Mutations in a minibinder against a C1q domain-containing protein

The binder covers a helical stretch of a C1q domain-containing protein, together with neighbouring loops and the end of a strand. This surface mixes nonpolar side chains with glycines and small polar residues. The binder is a helical miniprotein of 77 residues. All structures and effects on binding described here are computed, not measured.

Target sequence: MANLPVPVWATNFAPGQFDTAASMNVIGNNGTFLTNPPLFVGTQSTVQSVPNSTWTALALDTTQTDLYGGHSNTTNSSRYTAQVTGWYTVCGTAAYVPNSTGFRTARIQVNGAAIPGAETYGPNNGTAESVIVTPTRDVYLTANDYVEVASWQNSGGALNTSVGGETRCALFVRYSHA

Starting binder sequence: SSEEAKEEFRKILNKLQKQQQELLKQGYDSEEYKAAIRALIKELEAFSNSHDSEAIGVSPEEMKAFVDMLKKIFFGQ

This is the structural model for those sequences.
Amino acid sequence: MANLPVPVWATNFAPGQFDTAASMNVIGNNGTFLTNPPLFVGTQSTVQSVPNSTWTALALDTTQTDLYGGHSNTTNSSRYTAQVTGWYTVCGTAAYVPNSTGFRTARIQVNGAAIPGAETYGPNNGTAESVIVTPTRDVYLTANDYVEVASWQNSGGALNTSVGGETRCALFVRYSHA
Amino acid sequence: SSEEAKEEFRKILNKLQKQQQELLKQGYDSEEYKAAIRALIKELEAFSNSHDSEAIGVSPEEMKAFVDMLKKIFFGQ
């Protein structure tokens, strides 16, 4: 599926070089962006083994929507890469199989690094899945910056993510404004 | 003349792009910038009613589609 075009702003349509059709397309594409801004919803459908006590970016191999093509299900599949500079709203989910040892976490990362106020610690669950949701966090991203959801867990060994039913690792990203 | 029509059209499009940029900075809920865009779309309609679209190098169908698309975006979602 072809990605929506990113807007061309700051370009003045100068006299003497005015291409009518091209200029109309710029205006149309900008209008489309204003009503269909970047939106990404990615989830995990293949188990990921998360090492003990190691911050691990969560792979997202299933895309529900990605209007501007900031994500690949196969290459660097933990990342959503901003195509347009601006403010984004970001939220992520870490989901694990049952295990009664230690605790579980989730955090939003920008370019592989933690950011303030974007990390959640949560309990284990010995009888059902553990689901840890990051804060919903406004994040300023320059084009080509990427965001991820990552998790740390200390069950004492590698722990599998949950892919059964509706408890899934996920990342949600929405452009808000410039 | 054809050159006069192109110049008038160019000026309208430049105003539209500026208002689209301001709406992007303030967010789509900004009624001030949406109202400015709506006024410019009405100016475009007036332009299209007073000039043959061939004067600016587009077919009547292309001009109508363009104006209708902008109206759908900013008047009647």

Each trial mutates the incumbent, the best design so far, and is compared with it. Mutated residues always belong to the binder, and the residues they contact belong to the target.

Trial 1 considers Gln21→Lys, where the first-helix glutamine rests against target Trp9. Predicted affinity is neither raised nor lowered, and the incumbent stays. Lysine keeps the contact, probably because either side chain can lay its methylene groups on the ring.

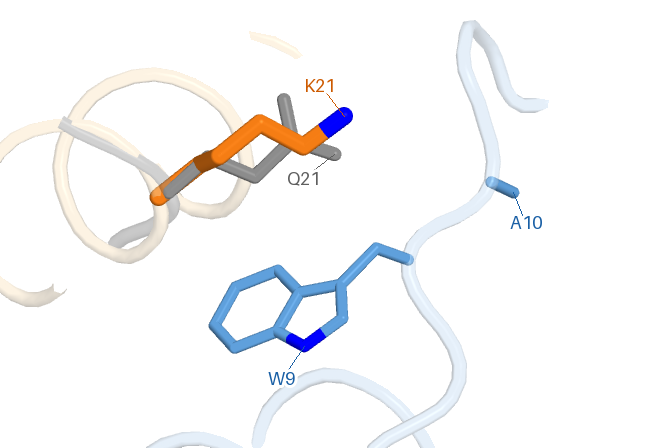
Gln21→Lys beside target Trp9 and Ala10, with the old side chain in gray, the new one in orange and target residues in blue. Only one of the repeated predictions is pictured each time, with dashes for its possible hydrogen bonds; some don't hold up in repeat predictions, and the text doesn't count them.

Trial 2 makes Phe66→Arg in the third helix, replacing a ring that lies on target Met24 and Ile27. The variant is predicted to bind more loosely and is dropped. Arginine touches Ala21 and Met24 and hydrogen-bonds to Asn25, but leaves Ile27. The polar bond seems a poor exchange for covering this nonpolar patch.

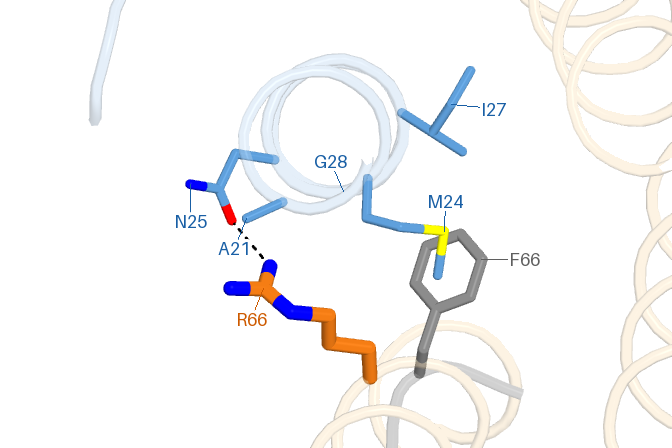
Phe66→Arg with target Ala21, Met24, Asn25, Ile27 and Gly28.

Trial 3 introduces Gln21→Glu, again at the contact with target Trp9. The change does not appreciably alter computed affinity and is not kept. Glutamate also rests on the tryptophan, so this position appears indifferent to charge.

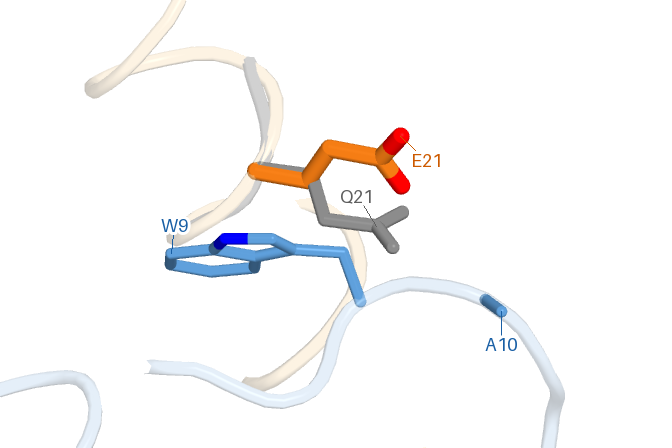
Gln21→Glu with target Trp9 and Ala10.

Trial 4 considers Ile73→Gln, where the third-helix isoleucine sits over target Gly31. Predicted affinity rises, and the variant becomes the incumbent. Glutamine still covers Gly31 and adds hydrogen bonds to the Gly28 backbone and to Thr32. Glycines leave a helix backbone accessible, which likely rewards a long polar side chain.

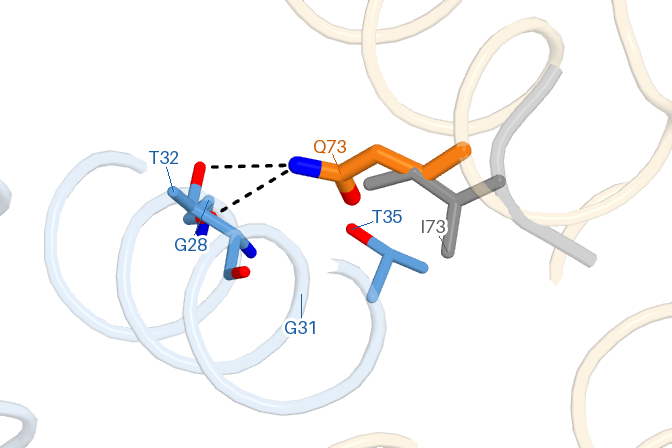
Ile73→Gln with target Gly28, Gly31, Thr32 and Thr35.

Trial 5 pairs Leu13→Trp with Gln20→Val. The leucine contacts target Phe13, Phe18, Ser23 and Ile27, while the glutamine touches Trp9 and Leu34 and hydrogen-bonds to Asn30 and the Ile27 backbone. Predicted binding is far looser, and the pair is discarded. The complex cannot be modelled reliably, so new contacts are unknown. Tryptophan may be too bulky, and valine cannot form side-chain hydrogen bonds; either could be responsible.

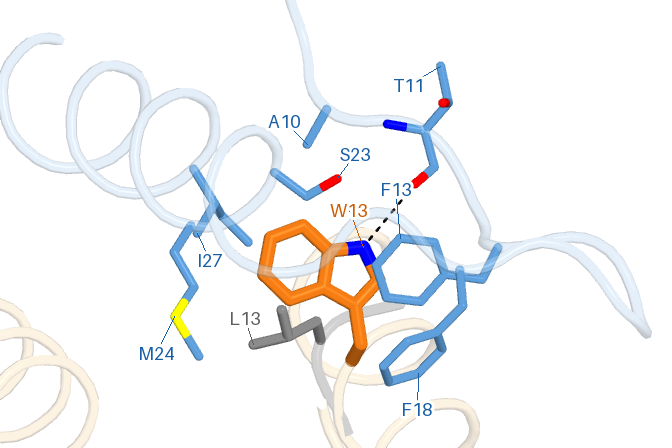
Leu13→Trp with target Phe13, Phe18, Ser23, Met24 and Ile27.

Trial 6 combines Gln17→Leu and Tyr28→Leu. The glutamine bonds to the target Thr11 backbone and touches Phe13 and Ile27; the tyrosine, in a loop, only grazes Leu34. Modelled affinity is essentially unaltered, so neither is kept. Binder Leu17 lies along target Ala10 to Phe13 and against Ile27, and binder Leu28 meets Leu34 and Pro37. Added nonpolar contact may offset the lost hydrogen bond.

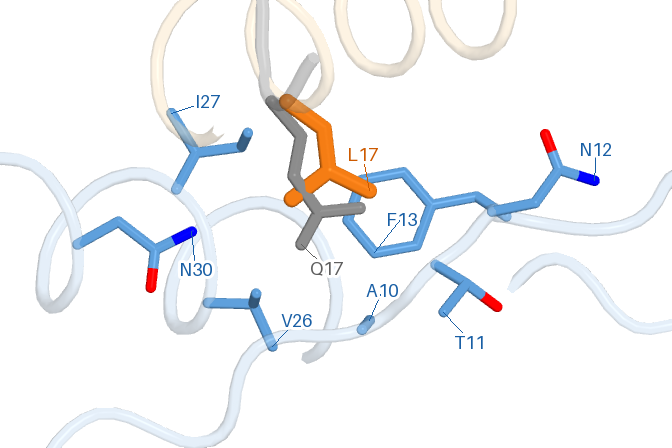
Gln17→Leu with target Ala10, Thr11, Asn12, Phe13 and Ile27.

Trial 7 considers Gly27→Asn, Leu70→Met and Gln73→Ser. The glycine brushes target Ser176 and His177, the leucine lies on Ile27, and the glutamine bonds to Gly28 and Thr32. Predicted affinity falls sharply, and the incumbent stays. Asparagine finds no lasting contact, methionine keeps Ile27, and serine retains only Gly31. Serine is probably too short for the hydrogen bonds, although losing a flexible loop glycine could also matter.

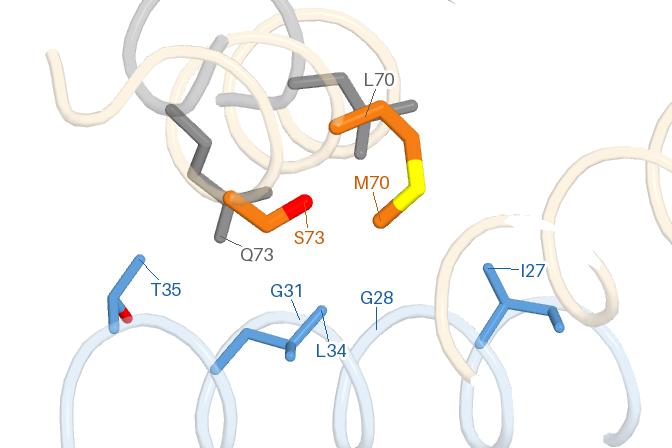
Gln73→Ser and Leu70→Met with target Ile27, Gly28, Gly31 and Leu34, the old binder overlaid on the new pose.

Trial 8 makes Arg10→Trp, Asn14→Gln and Phe66→Lys. Arginine and asparagine both bond to the target Phe13 backbone, with arginine also touching Pro15 and Phe18; phenylalanine covers Met24 and Ile27. The variant is expected to bind far more loosely and is dropped. Tryptophan spreads onto Ala14 and Ser23 but lacks the backbone bond, which glutamine retains. Lysine, like arginine before it, gives up Ile27 and bonds to Asn25. Binder Phe9 and Leu13 also lose target Phe18, so the cost may be shared.

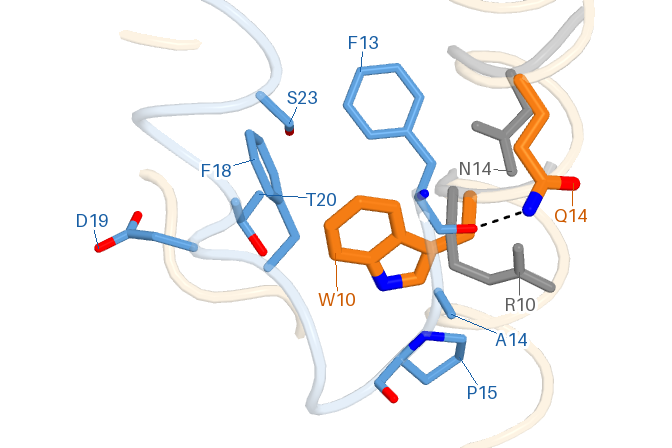
Arg10→Trp and Asn14→Gln with target Phe13, Ala14, Pro15, Phe18 and Ser23.

Trial 9 introduces Phe9→Tyr, Ile56→Tyr and Glu62→Met. The phenylalanine contacts target Phe18, Thr20 and Met24, the isoleucine touches Thr20 and bonds to it through its own backbone, and the glutamate skims Met24. Together they greatly decrease predicted affinity and are discarded. Binder Tyr9 keeps only Thr20, Tyr56 scarcely reaches it, and Met62 remains marginal. The larger side chains may unseat this end of the interface.

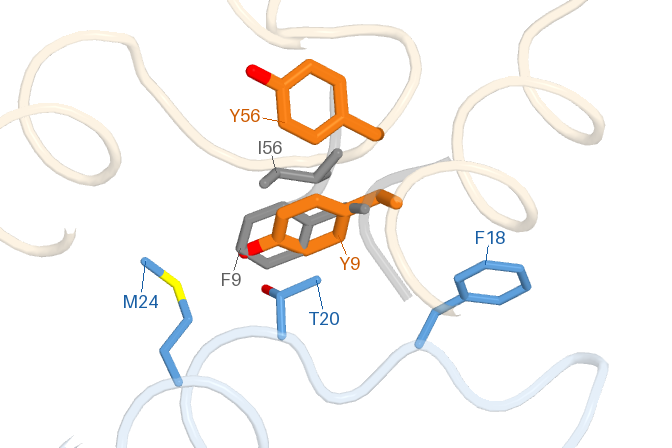
Phe9→Tyr and Ile56→Tyr with target Phe18, Thr20 and Met24.

Trial 10 considers Asn14→Gln, at the bond to the target Phe13 backbone, with Ala36→Lys, which has no persistent target contact. Computed affinity stays about level, and the incumbent remains. Glutamine touches Phe13 without the bond, and lysine stays clear of the target, suggesting that the bond contributes little.

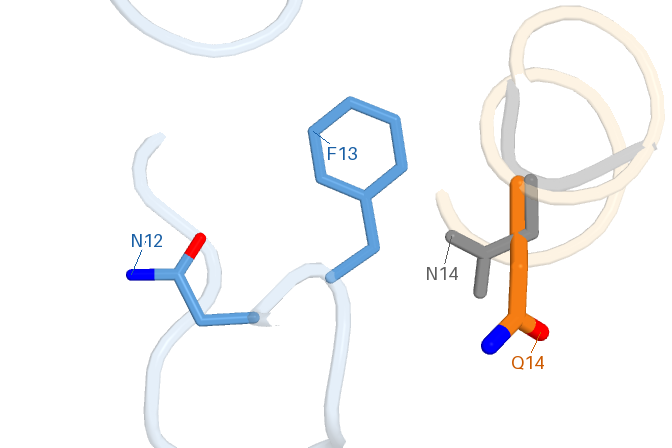
Asn14→Gln with target Asn12 and Phe13.

Trial 11 pairs Leu24→Ala with Met69→Arg. The leucine contacts target Trp9, Phe33, Leu34, Tyr175 and Ala178, and the methionine rests on Gly28. The variant is predicted to bind more tightly and becomes the incumbent. Alanine keeps only Trp9 and a backbone-to-backbone bond with Ala178, while arginine hydrogen-bonds to the Gly28 backbone, Asn29 and Thr32. These bonds, beside those of binder Gln73, plausibly explain the gain, but neither mutation is tested alone.

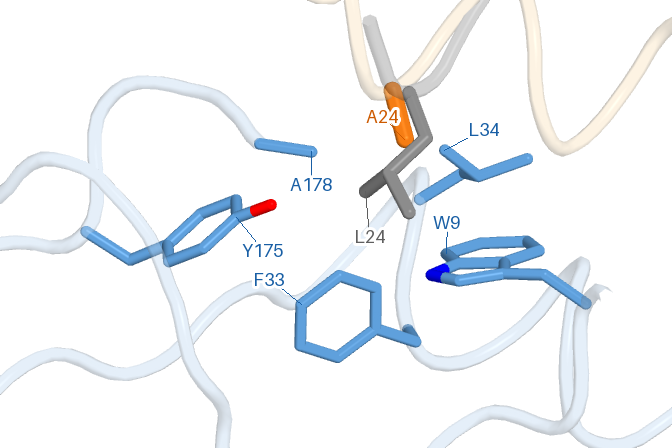
Leu24→Ala with target Trp9, Phe33, Leu34, Tyr175 and Ala178.

Trial 12 combines Glu7→Lys, at a glancing contact with target Pro15, and Val58→Phe, at a loop residue touching Thr20 and Met24. The changes decrease modelled affinity and are not kept. Lysine makes no stable contact, and phenylalanine extends to Asp19. Meanwhile binder Phe9 loses Thr20 and binder Leu13 loses Phe18 and Ser23, so the ring may be displacing the first helix.

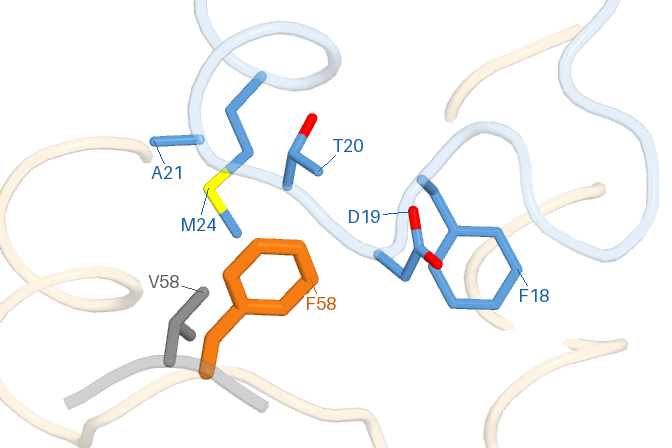
Val58→Phe with target Phe18, Asp19, Thr20 and Met24.

Trial 13 considers Arg10→Tyr, Gln17→Ile and Gln20→Lys. The arginine bonds to the target Phe13 backbone, Gln17 to the Val8 backbone, and Gln20 to Asn30 and the Ile27 backbone. Predicted affinity is greatly lowered, and the incumbent stays. Tyrosine bonds to Ser23 instead, isoleucine makes only packing contacts, and lysine keeps the Ile27 bond but loses Asn30. As with tryptophan at position 10, binder Phe9 and Leu13 lose target Phe18, hinting that a ring here crowds its neighbours.

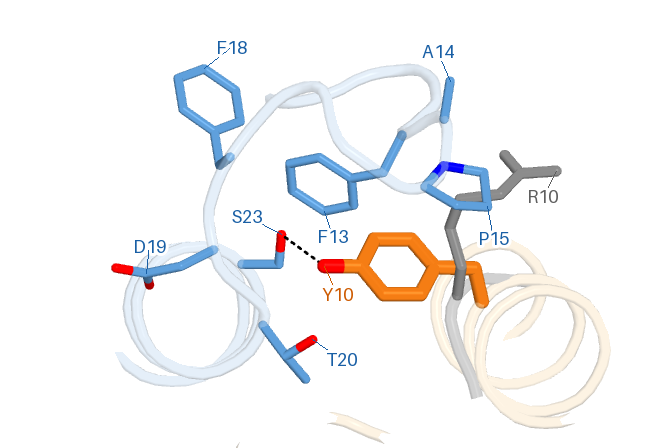
Arg10→Tyr with target Phe13, Ala14, Phe18, Thr20 and Ser23.

Trial 14 makes Lys6→Glu, which barely reaches target Phe18, and Lys42→Gln, which has no regular target contact. Predicted binding is on par with the incumbent, which remains. Glutamate settles against Phe18 and glutamine stays off the target. Both positions are probably too peripheral to matter much.

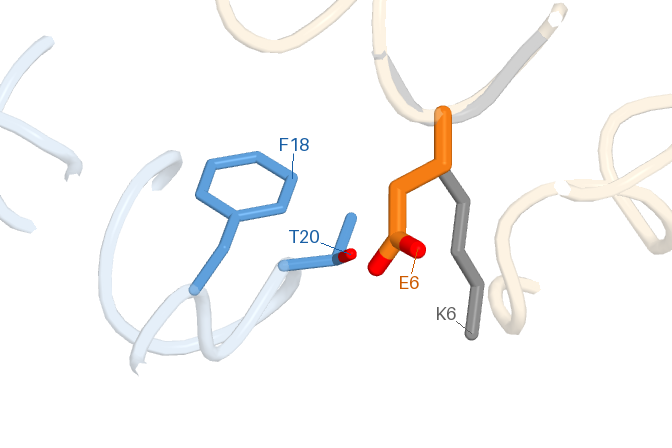
Lys6→Glu with target Phe18 and Thr20.

Trial 15 introduces Phe9→Leu, Leu70→Ile and Gln73→Asn. The old residues respectively cover target Phe18, Thr20 and Met24, touch Ile27, and bond to Gly28 and Thr32. The set decreases computed affinity and is dropped. Leucine reaches only Phe18, isoleucine keeps Ile27, and asparagine bonds to Gly28 but not Thr32. Shorter reach at positions 9 and 73 is a likely cause.

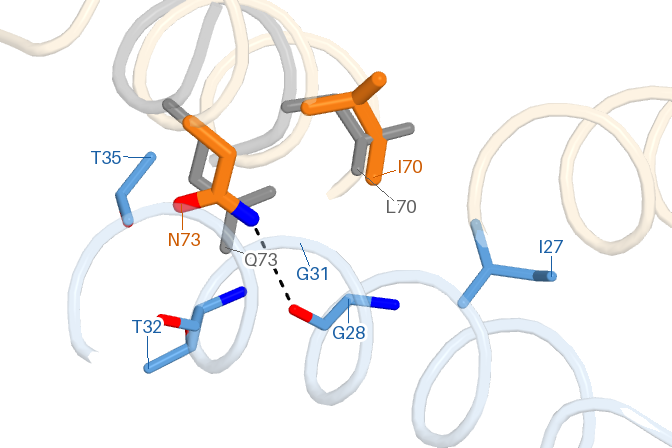
Gln73→Asn and Leu70→Ile with target Ile27, Gly28, Gly31 and Thr32.

Trial 16 considers Asn14→Gln alone, at the bond to the target Phe13 backbone. Predicted affinity is about the same, and the incumbent stays. Glutamine makes no lasting contact, and binder Arg10 also lets go of Phe13 and Pro15. Contacts with this target loop therefore appear dispensable.

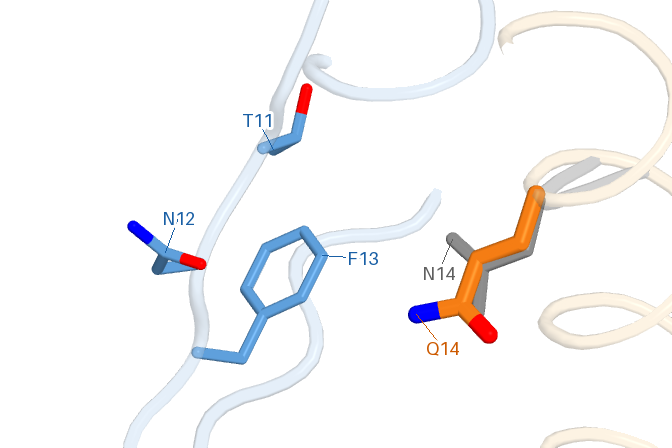
Asn14→Gln with target Thr11, Asn12 and Phe13.

Trial 17 pairs Phe9→His, at the contact with target Phe18, Thr20 and Met24, with Leu23→Ile, at a contact with Leu34. The variant is expected to bind more loosely and is discarded. Both new residues keep the same partners, so their contacts do not explain the result. Histidine's polarity may suit the nonpolar patch less well, and binder Ile56 and Leu70 also lose packing on the target.

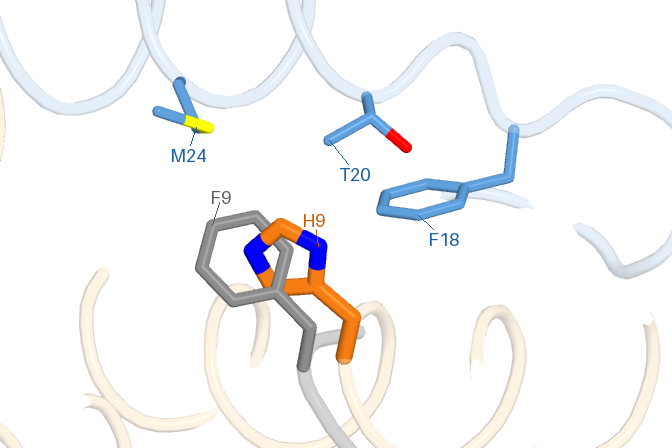
Phe9→His with target Phe18, Thr20 and Met24.

Trial 18 combines Asn14→Gln, Tyr28→Leu and Val58→Ala. The asparagine bonds to the target Phe13 backbone, the tyrosine now has no steady partner, and the valine touches Thr20 and Met24. The changes increase predicted affinity, giving a new incumbent. Glutamine leaves the target, alanine barely reaches it, and leucine nestles against Leu34, Pro37 and Tyr175. Since Asn14→Gln alone is neutral, the new leucine packing or reduced bulk at position 58 may be responsible. Tyr28→Leu brings no net gain in trial 6, however, so the credit is uncertain.

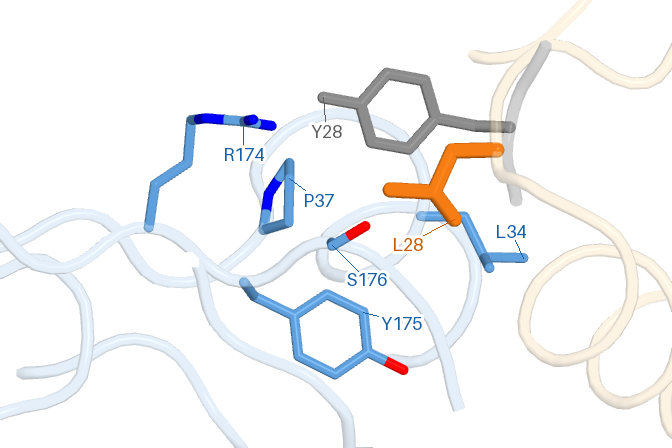
Tyr28→Leu with target Leu34, Pro37 and Tyr175.

This variant is the best design overall, carrying Asn14→Gln, Leu24→Ala, Tyr28→Leu, Val58→Ala, Met69→Arg and Ile73→Gln. It is predicted to bind far better than the starting design, and its interface is modelled with confidence.

Final binder sequence: SSEEAKEEFRKILQKLQKQQQELAKQGLDSEEYKAAIRALIKELEAFSNSHDSEAIGASPEEMKAFVDRLKKQFFGQ

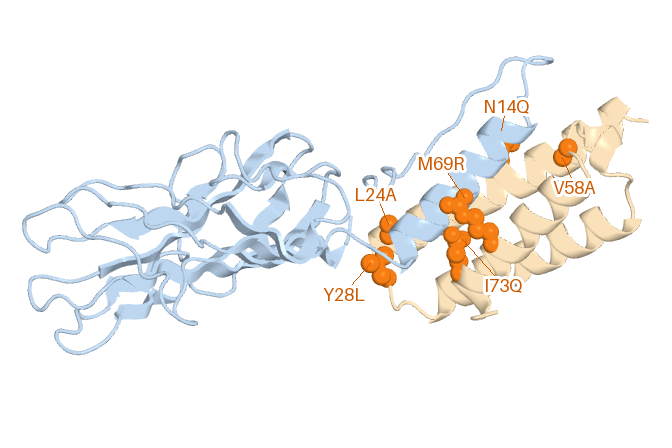
The final complex, with the target in pale blue, the binder in pale orange and side chains that differ from the start as orange spheres.

The predictions favor a binder that covers target Phe18, Met24, Ile27 and Leu34 with nonpolar side chains: phenylalanine at binder positions 9, 66 and 74, and leucine at 13, 16, 23 and 70, with leucine at 28 extending toward target Pro37 and Tyr175. They also favor long polar side chains along the target helix, with binder Gln20 bonding to Asn30 and the Ile27 backbone, and binder Arg69 and Gln73 reaching the Gly28 backbone and Thr32. Binder positions 6, 14, 21, 36 and 42 tolerate the mutations tried, and alanine is accommodated at 24 and 58.

The predictions disfavor a positive charge in place of binder Phe66. They also argue against replacing Phe9 or Gln20, shortening Gln73, or adding aromatic bulk at 10, 13, 56 or 58, although these changes are tested only in combinations. New hydrogen bonds appear to help where the target offers accessible backbone and polar groups, provided its nonpolar patches stay covered.